Refining a Minibinder Against a LysR Substrate-Binding Domain, One Candidate at a Time

The target is a LysR substrate-binding domain-containing protein from Micromonosporaceae, and the binder is a minibinder of 64 residues. Every structure and every binding outcome described here is computed; none has been measured in a laboratory.

Target sequence: MVAYDPPGRHFVAREIAAYPQMLVIGVDHLLAARKRLRLADLAGLDLVVPPPNRPHRRSLERALLDAGVPWQPVAESDGWDLLVHFASLGIGATVVNGCVELPPGLTGVPIGDLPRVRYWAAWRKQRQPRALAFLAECAGHGGE
Starting binder sequence: SFFMTKEEMRKLMKKLIKKNPELAELAESGEVLLGPSMDGEIPVFYDLKGDEPEPVDYDIEFEN

The site on the target is built around two strands, one running through Phe11, Val12 and Ala13, the other through Arg118 to Trp123. Around them lie greasy and aromatic surfaces, including Trp80, Val117, Tyr119 and Trp120, and a scatter of charges: Asp81 is acidic, while Arg14, Arg116, Arg118 and Lys125 are basic.

The starting binder meets this site with three elements. Its first helix lies over Trp80, Asp81 and Tyr119. Its first strand, residues 33 to 38, pairs backbone to backbone with the target's Arg118, Trp120 and Ala122. Its last strand, residues 59 to 62, pairs with Phe11 and Ala13. Between the strands, the binder's Phe45 rests on Ala13, Trp120, Ala121 and Ala122.

A mutation such as K11E replaces the binder's Lys11 with glutamate. Each candidate is built on the parent, meaning the best design so far, and is compared with it. Marginal contacts can differ between models of the same design, so a single touch gained or lost deserves little weight.

Candidate 1. The mutation is K11E, in the binder's first helix. With K11E, the binder is predicted to bind the target more tightly, and it becomes the parent. Lys11 had formed a salt bridge with the target's Asp81; Glu11 gives that up and only grazes Trp80. Nearby, Glu8 no longer rests on Gly79, nor Leu12 on Cys99. On paper this is a loss, since a favorable pairing of opposite charges disappears. The contacts do not explain the predicted gain, but they do suggest that this particular salt bridge is dispensable.

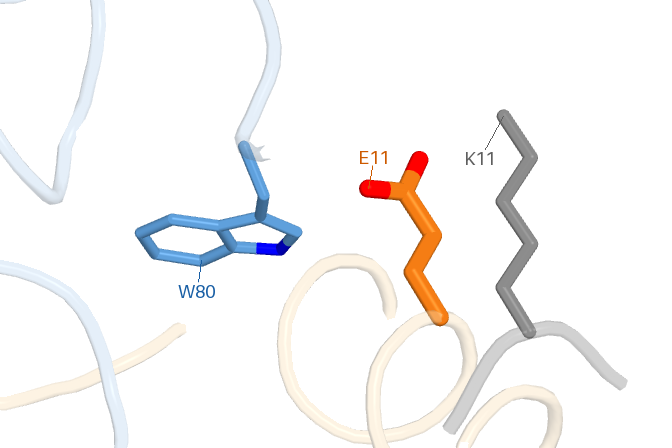
Close-up of K11E in the binder, with the old side chain in gray, the new one in orange and the target's Trp80 in blue. Dashes in these pictures mark polar contacts in a single prediction; the text goes by what most predictions agree on, which may be fewer bonds.

Candidate 2. The mutation is V56L, in the loop that leads into the binder's last strand. Against the parent, V56L is predicted to leave the binder a poorer one, so the parent stays. Neither Val56 nor Leu56 holds a steady contact with the target, and the only change nearby at the interface is that the binder's Met13 now rests on Tyr119. Leucine is slightly larger than valine and just as greasy, and nothing in the contacts accounts for the decline.

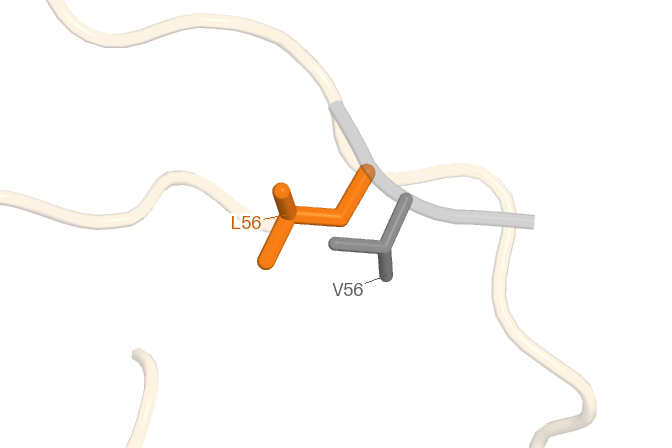
Close-up of V56L in the binder, where no target residue lies close enough to be drawn.

Candidate 3. The mutation is E7K, near the start of the first helix. Relative to the parent, predicted binding deteriorates, and E7K is set aside. Glu7 has no steady partner on the target. Lys7 finds one, its side chain hydrogen-bonding to the backbone of Asp78, while the binder's Asp39 also comes to rest on Pro115. Both changes look helpful, so the contacts leave the poorer result unexplained. A new hydrogen bond in a model is not, by itself, a sign of better predicted binding.

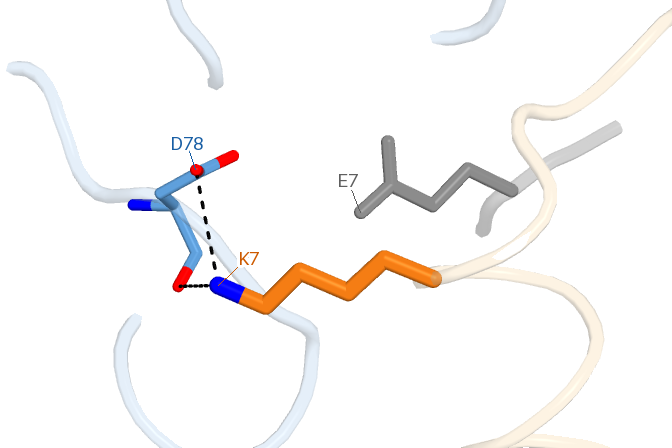
Close-up of E7K in the binder, with the target's Asp78.

Candidate 4. Two mutations arrive together: V32I, in the loop before the first strand, and P36V, within that strand. With V32I and P36V, the binder appears in the predictions to bind more tightly, and the pair is carried into the new parent. Val32 had rested on the target's Ala121; Ile32 lightly touches Ala121 and Ala122. Position 36 keeps its contact with Tyr119 through the change. Elsewhere, Glu31 gains Pro129 and Asp39 gains Pro115. Proline lacks the backbone hydrogen that strands use for pairing, so valine may suit this strand better, but the two mutations are not tested apart and neither can claim the credit.

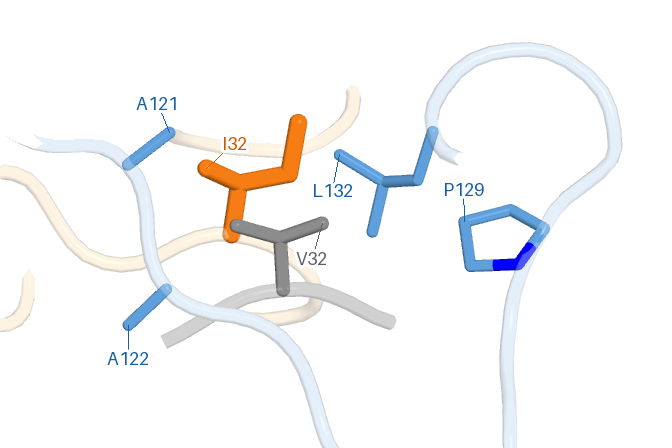
Close-up of V32I in the binder, with the target's Ala121, Ala122, Pro129 and Leu132.

Candidate 5. The mutations are L34K, in the first strand, and I60V, in the last. Against the parent, L34K with I60V is predicted to leave a poorer binder, and the parent is kept. Leu34 and Lys34 both touch Trp120 only lightly. Ile60 had rested firmly on Phe11, whereas the smaller Val60 makes only light contact with Phe11 and Ala13. The binder also shifts on the target, bringing Met13 to Ile16, Leu26 to Trp123 and Glu63 to Arg14, while Glu31 leaves Pro129. A charged lysine beside a greasy surface and a trimmed Ile60 are both plausible costs, but the pair cannot be untangled.

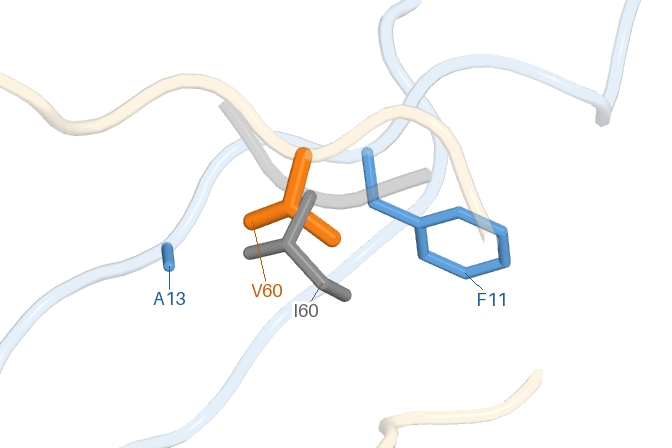
Close-up of I60V in the binder, with the target's Phe11 and Ala13.

Candidate 6. The mutation is I32L, which revisits the loop before the first strand. Relative to the parent, predicted binding persists unchanged, so Ile32 remains. Ile32 lightly touches Ala121 and Ala122; Leu32 rests on Trp123 instead. Glu8 gains Gly79 and a side-chain hydrogen bond to the backbone of Trp80, and Asn20 gains Ile16, while Glu31 loses Pro129 and Asp39 loses Pro115. Isoleucine and leucine are equally greasy and equal in size, which may be why the exchange makes so little difference.

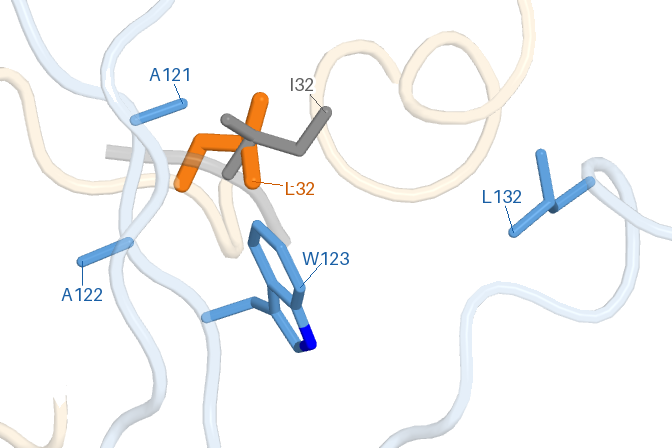
Close-up of I32L in the binder, with the target's Ala121, Ala122, Trp123 and Leu132.

Candidate 7. The mutations are E31M, in the same loop, and L33V, at the start of the first strand. With E31M and L33V, the binder is predicted to bind just as tightly as before, and the parent does not change. Glu31 had rested on Pro129; Met31 lightly touches Ala122 and Trp123. Leu33 had covered Phe11 and Ala122, and Val33 keeps only Phe11, though the backbone pairing with Ala122 survives. That preserved pairing may soften the loss of side-chain surface, but the two mutations could also offset each other.

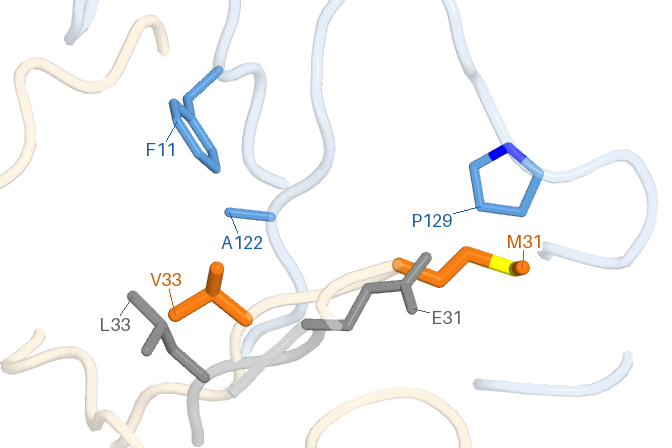
Close-up of L33V and E31M in the binder, with the target's Phe11, Ala122 and Pro129.

Candidate 8. The mutation is D59E, at the start of the last strand. Against the parent, D59E is predicted to leave the binder's strength unchanged, and Asp59 stays. Asp59 pairs through its backbone with Arg9 and Phe11, and also rests on and hydrogen-bonds to His10. Glu59 retains only the backbone pairing with Phe11. Leu12 also loses its contact with Tyr119. The two side chains carry the same negative charge, and keeping both that charge and the Phe11 pairing may be enough here.

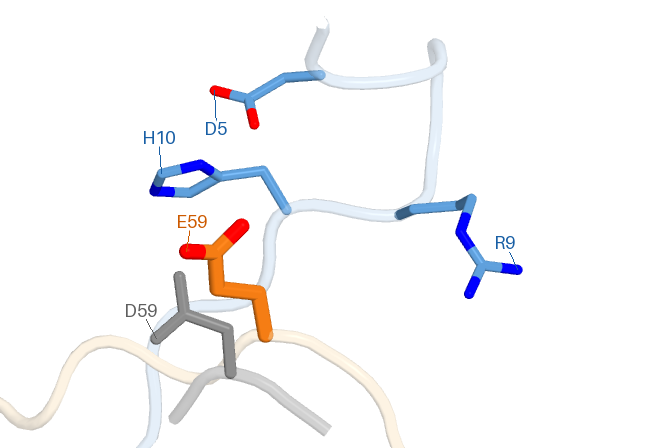
Close-up of D59E in the binder, with the target's Asp5, Arg9 and His10.

Candidate 9. The mutation is L12A, in the middle of the first helix. Relative to the parent, binding is predicted to hold steady, and Leu12 is retained. Leu12 rests on the target's Tyr119. Ala12, though much smaller, touches both Trp80 and Tyr119, and its backbone hydrogen-bonds to Tyr119; Lys15 also reaches Cys99. Since removing most of the side chain costs nothing in the prediction, leucine probably contributes little at this position.

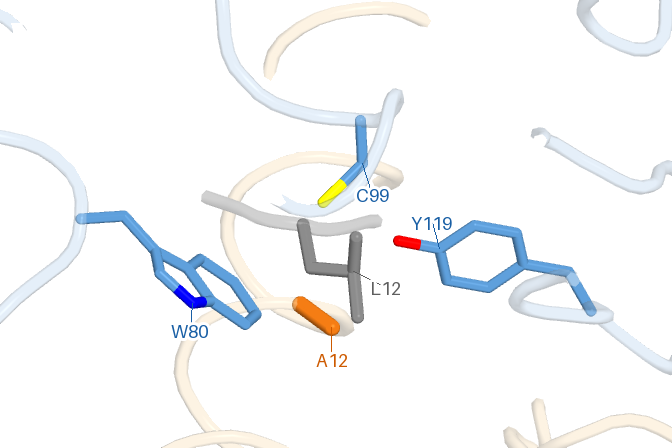
Close-up of L12A in the binder, with the target's Trp80, Cys99 and Tyr119.

Candidate 10. The mutation is L26M, in the second helix. With L26M, the binder appears to bind just as tightly in the model, and the parent stands. Leu26 lightly touches Pro129 and Ala131, while Met26 settles more firmly on Ala131, and Lys19 gains Glu101. Leucine and methionine are both greasy and similar in size, so a neutral result fits their chemistry.

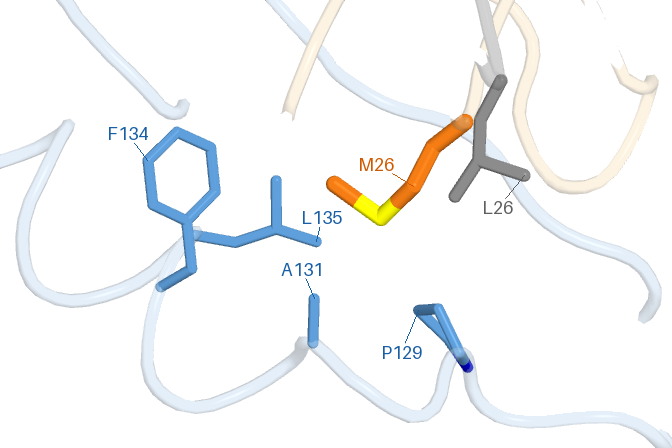
Close-up of L26M in the binder, with the target's Pro129, Ala131, Phe134 and Leu135.

Candidate 11. The mutation is E8D, near the start of the first helix. Against the parent, E8D is predicted to leave an equally good binder, and Glu8 remains. Glu8 only skims Trp80. Asp8 rests on Trp80 and forms a salt bridge with Arg54, so the shorter acid appears better engaged. The prediction does not reward it, and the contacts do not say why; a salt bridge on a protein surface often brings little net gain, because both charges must give up water.

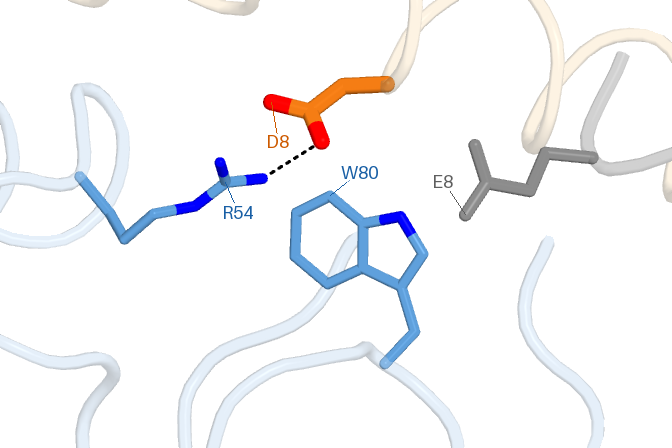
Close-up of E8D in the binder, with the target's Arg54 and Trp80.

Candidate 12. The mutation is M38Y, near the end of the first strand. Relative to the parent, predicted binding persists unchanged, and Met38 is kept. Both Met38 and Tyr38 rest on the target's Pro115 and Val117. Lys15 gains Cys99, and Glu31 loses Pro129. Methionine and tyrosine can each lay nonpolar surface against this greasy pair, which may be why the model does not distinguish them.

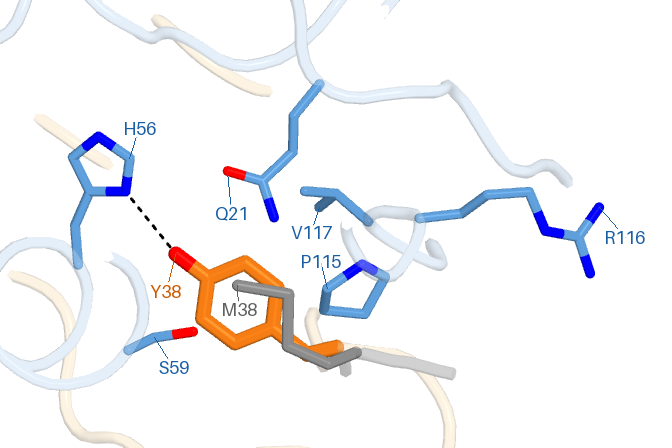
Close-up of M38Y in the binder, with the target's Gln21, His56, Ser59, Pro115, Arg116 and Val117.

Candidate 13. The mutation is L12Y, returning to the middle of the first helix. With L12Y, the binder is predicted to bind more tightly, and Tyr12 joins the parent. Leu12 had rested on Tyr119 alone. Tyr12 spreads over Trp80, Asn97, Val117 and Tyr119, and its backbone hydrogen-bonds to Tyr119. Met13 gains Tyr119, and Lys15 gains Trp80 and Cys99, while Asp39 loses its salt bridge with Arg118. The likely reason is the large aromatic side chain, which covers more of this mostly nonpolar, aromatic surface than leucine or alanine can.

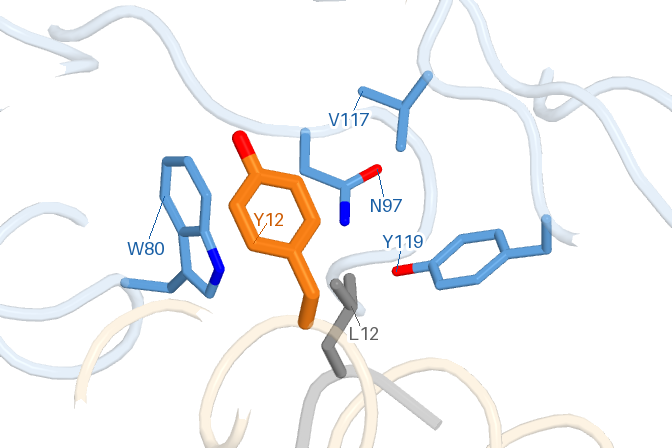
Close-up of L12Y in the binder, with the target's Trp80, Asn97, Val117 and Tyr119.

Candidate 14. The mutation is L26K, in the second helix. Against the parent, L26K is predicted to leave a far poorer binder, and it is discarded. In this parent Leu26 has no steady contact with the target. Lys26 lightly touches Pro55, but only because the binder now sits on the target in a different way. Placing a charge where a greasy side chain had been may disfavor the original placement, though the direct contacts at this position are too few to show how.

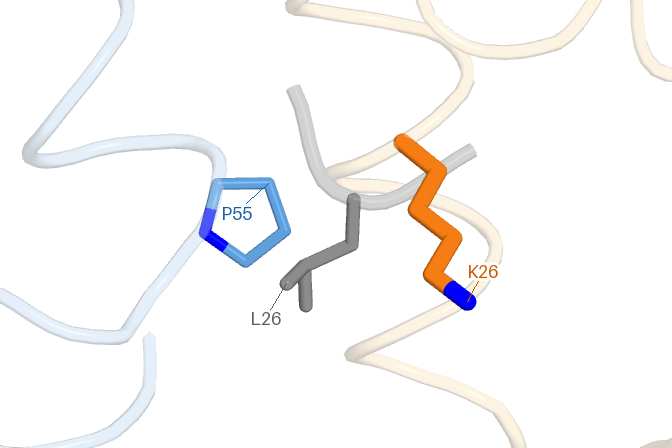
Close-up of L26K in the binder, with the target's Pro55.

Candidate 15. The mutation is L33I, at the start of the first strand. Relative to the parent, binding is predicted to remain as it was, and Leu33 stays. Both side chains rest on Phe11 and Ala122, and both versions keep the backbone pairing with Ala122. Glu11 also gains Gly79. The two residues match in size and greasiness, so the interface sees almost the same surface.

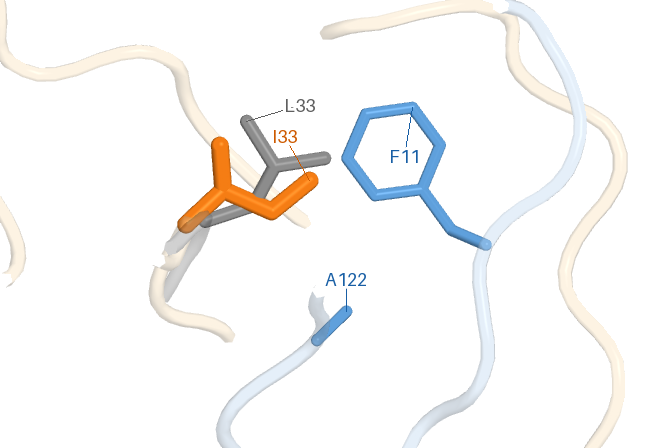
Close-up of L33I in the binder, with the target's Phe11 and Ala122.

Candidate 16. The mutation is I32Y, in the loop before the first strand. With I32Y, the binder appears to bind less tightly in the prediction, and Ile32 is kept. Ile32 lightly touches Ala121, Ala122 and Trp123; Tyr32 touches only Ala122. The binder shifts: Phe3 gains His56, Met4 gains Trp80 and Tyr12 gains Cys99, but Glu8 loses Pro55 and Tyr12 loses Asn97 and Val117. Tyrosine is bulkier and more polar than isoleucine or leucine, and may fit poorly here, disturbing contacts made by the helix.

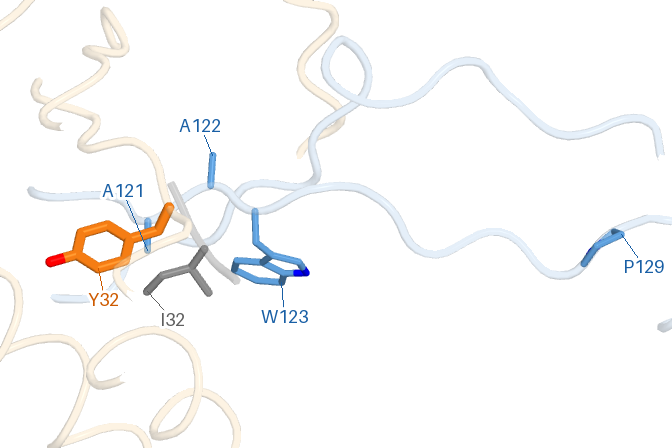
Close-up of I32Y in the binder, with the target's Ala121, Ala122, Trp123 and Pro129.

Candidate 17. The mutations are K15A, in the first helix, and L33I, seen before on its own. Against the parent, K15A with L33I is predicted to leave the binder unchanged, and neither is adopted. Lys15 rests on Trp80, Cys99 and Val100 and forms a salt bridge with Asp81. Ala15 keeps Cys99 and Val100 but loses the charge pairing. Ile33 repeats the contacts of Leu33. Glu11 gains Gly79 and hydrogen bonds with Trp80, while Phe45 loses Ala121. Because L33I alone is neutral, K15A seems to cost little, perhaps because Glu11's new contacts compensate.

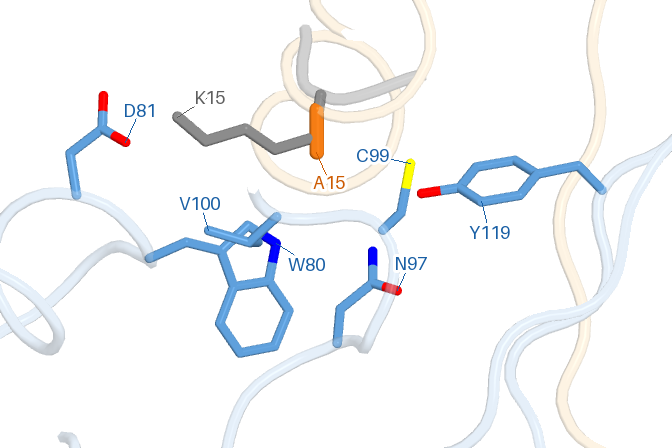
Close-up of K15A in the binder, with the target's Trp80, Asp81, Asn97, Cys99, Val100 and Tyr119.

The overall best design is the parent left standing after the last candidate. It carries K11E, V32I, P36V and L12Y, and is predicted to bind far better than the starting binder.

Final binder sequence: SFFMTKEEMREYMKKLIKKNPELAELAESGEILLGVSMDGEIPVFYDLKGDEPEPVDYDIEFEN

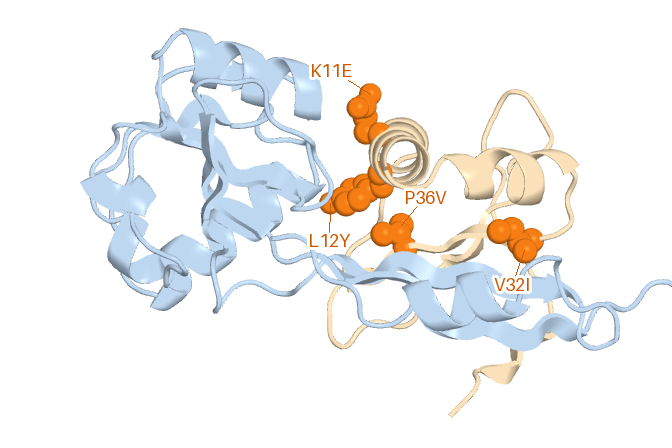
The whole final complex, with the target in pale blue, the binder in pale orange and the side chains that differ from the start shown as orange spheres.

What does this target want from a binder? The predictions favor a large aromatic side chain at position 12, where tyrosine covers Trp80, Asn97, Val117 and Tyr119. Leucine and alanine are predicted to be weaker there, and equal to each other. Position 32 favors a compact greasy residue: isoleucine and leucine are equivalent, and tyrosine is worse. Isoleucine entered together with valine at position 36, so their separate shares are unknown.

The two edge strands form the frame of the modelled interface. Residues 33, 35, 37 and 39 pair with the target's strand from Arg116 to Ala122, and residues 59, 61 and 63 pair with Phe11 and Ala13. Within this frame, greasy side chains suit position 33, where leucine and isoleucine score alike, and position 38 accepts methionine or tyrosine. Phe45, over Ala13 and Trp120, was never varied; its broad contacts argue for keeping it.

Charges call for more caution. In the final model Glu61 pairs with Lys125, Glu63 with Arg14, and Lys14 and Lys15 with Asp81. These pairings are sensible to keep, yet the predictions do not show that each one matters: the salt bridge from Lys11 was lost in a candidate that improved, and losing the one from Lys15 appeared harmless beside a neutral partner.

The clearest thing to avoid is lysine at position 26, where leucine and methionine are equivalent and the charge is predicted to be very costly. Lysine at position 34 is also suspect, though it was tested only alongside I60V. Lysine at position 7 and leucine at position 56 are predicted to hurt as well, for reasons the contacts do not reveal. The broader lesson is to favor well-placed greasy and aromatic surface, and not to trust an added polar contact merely because it appears in the model.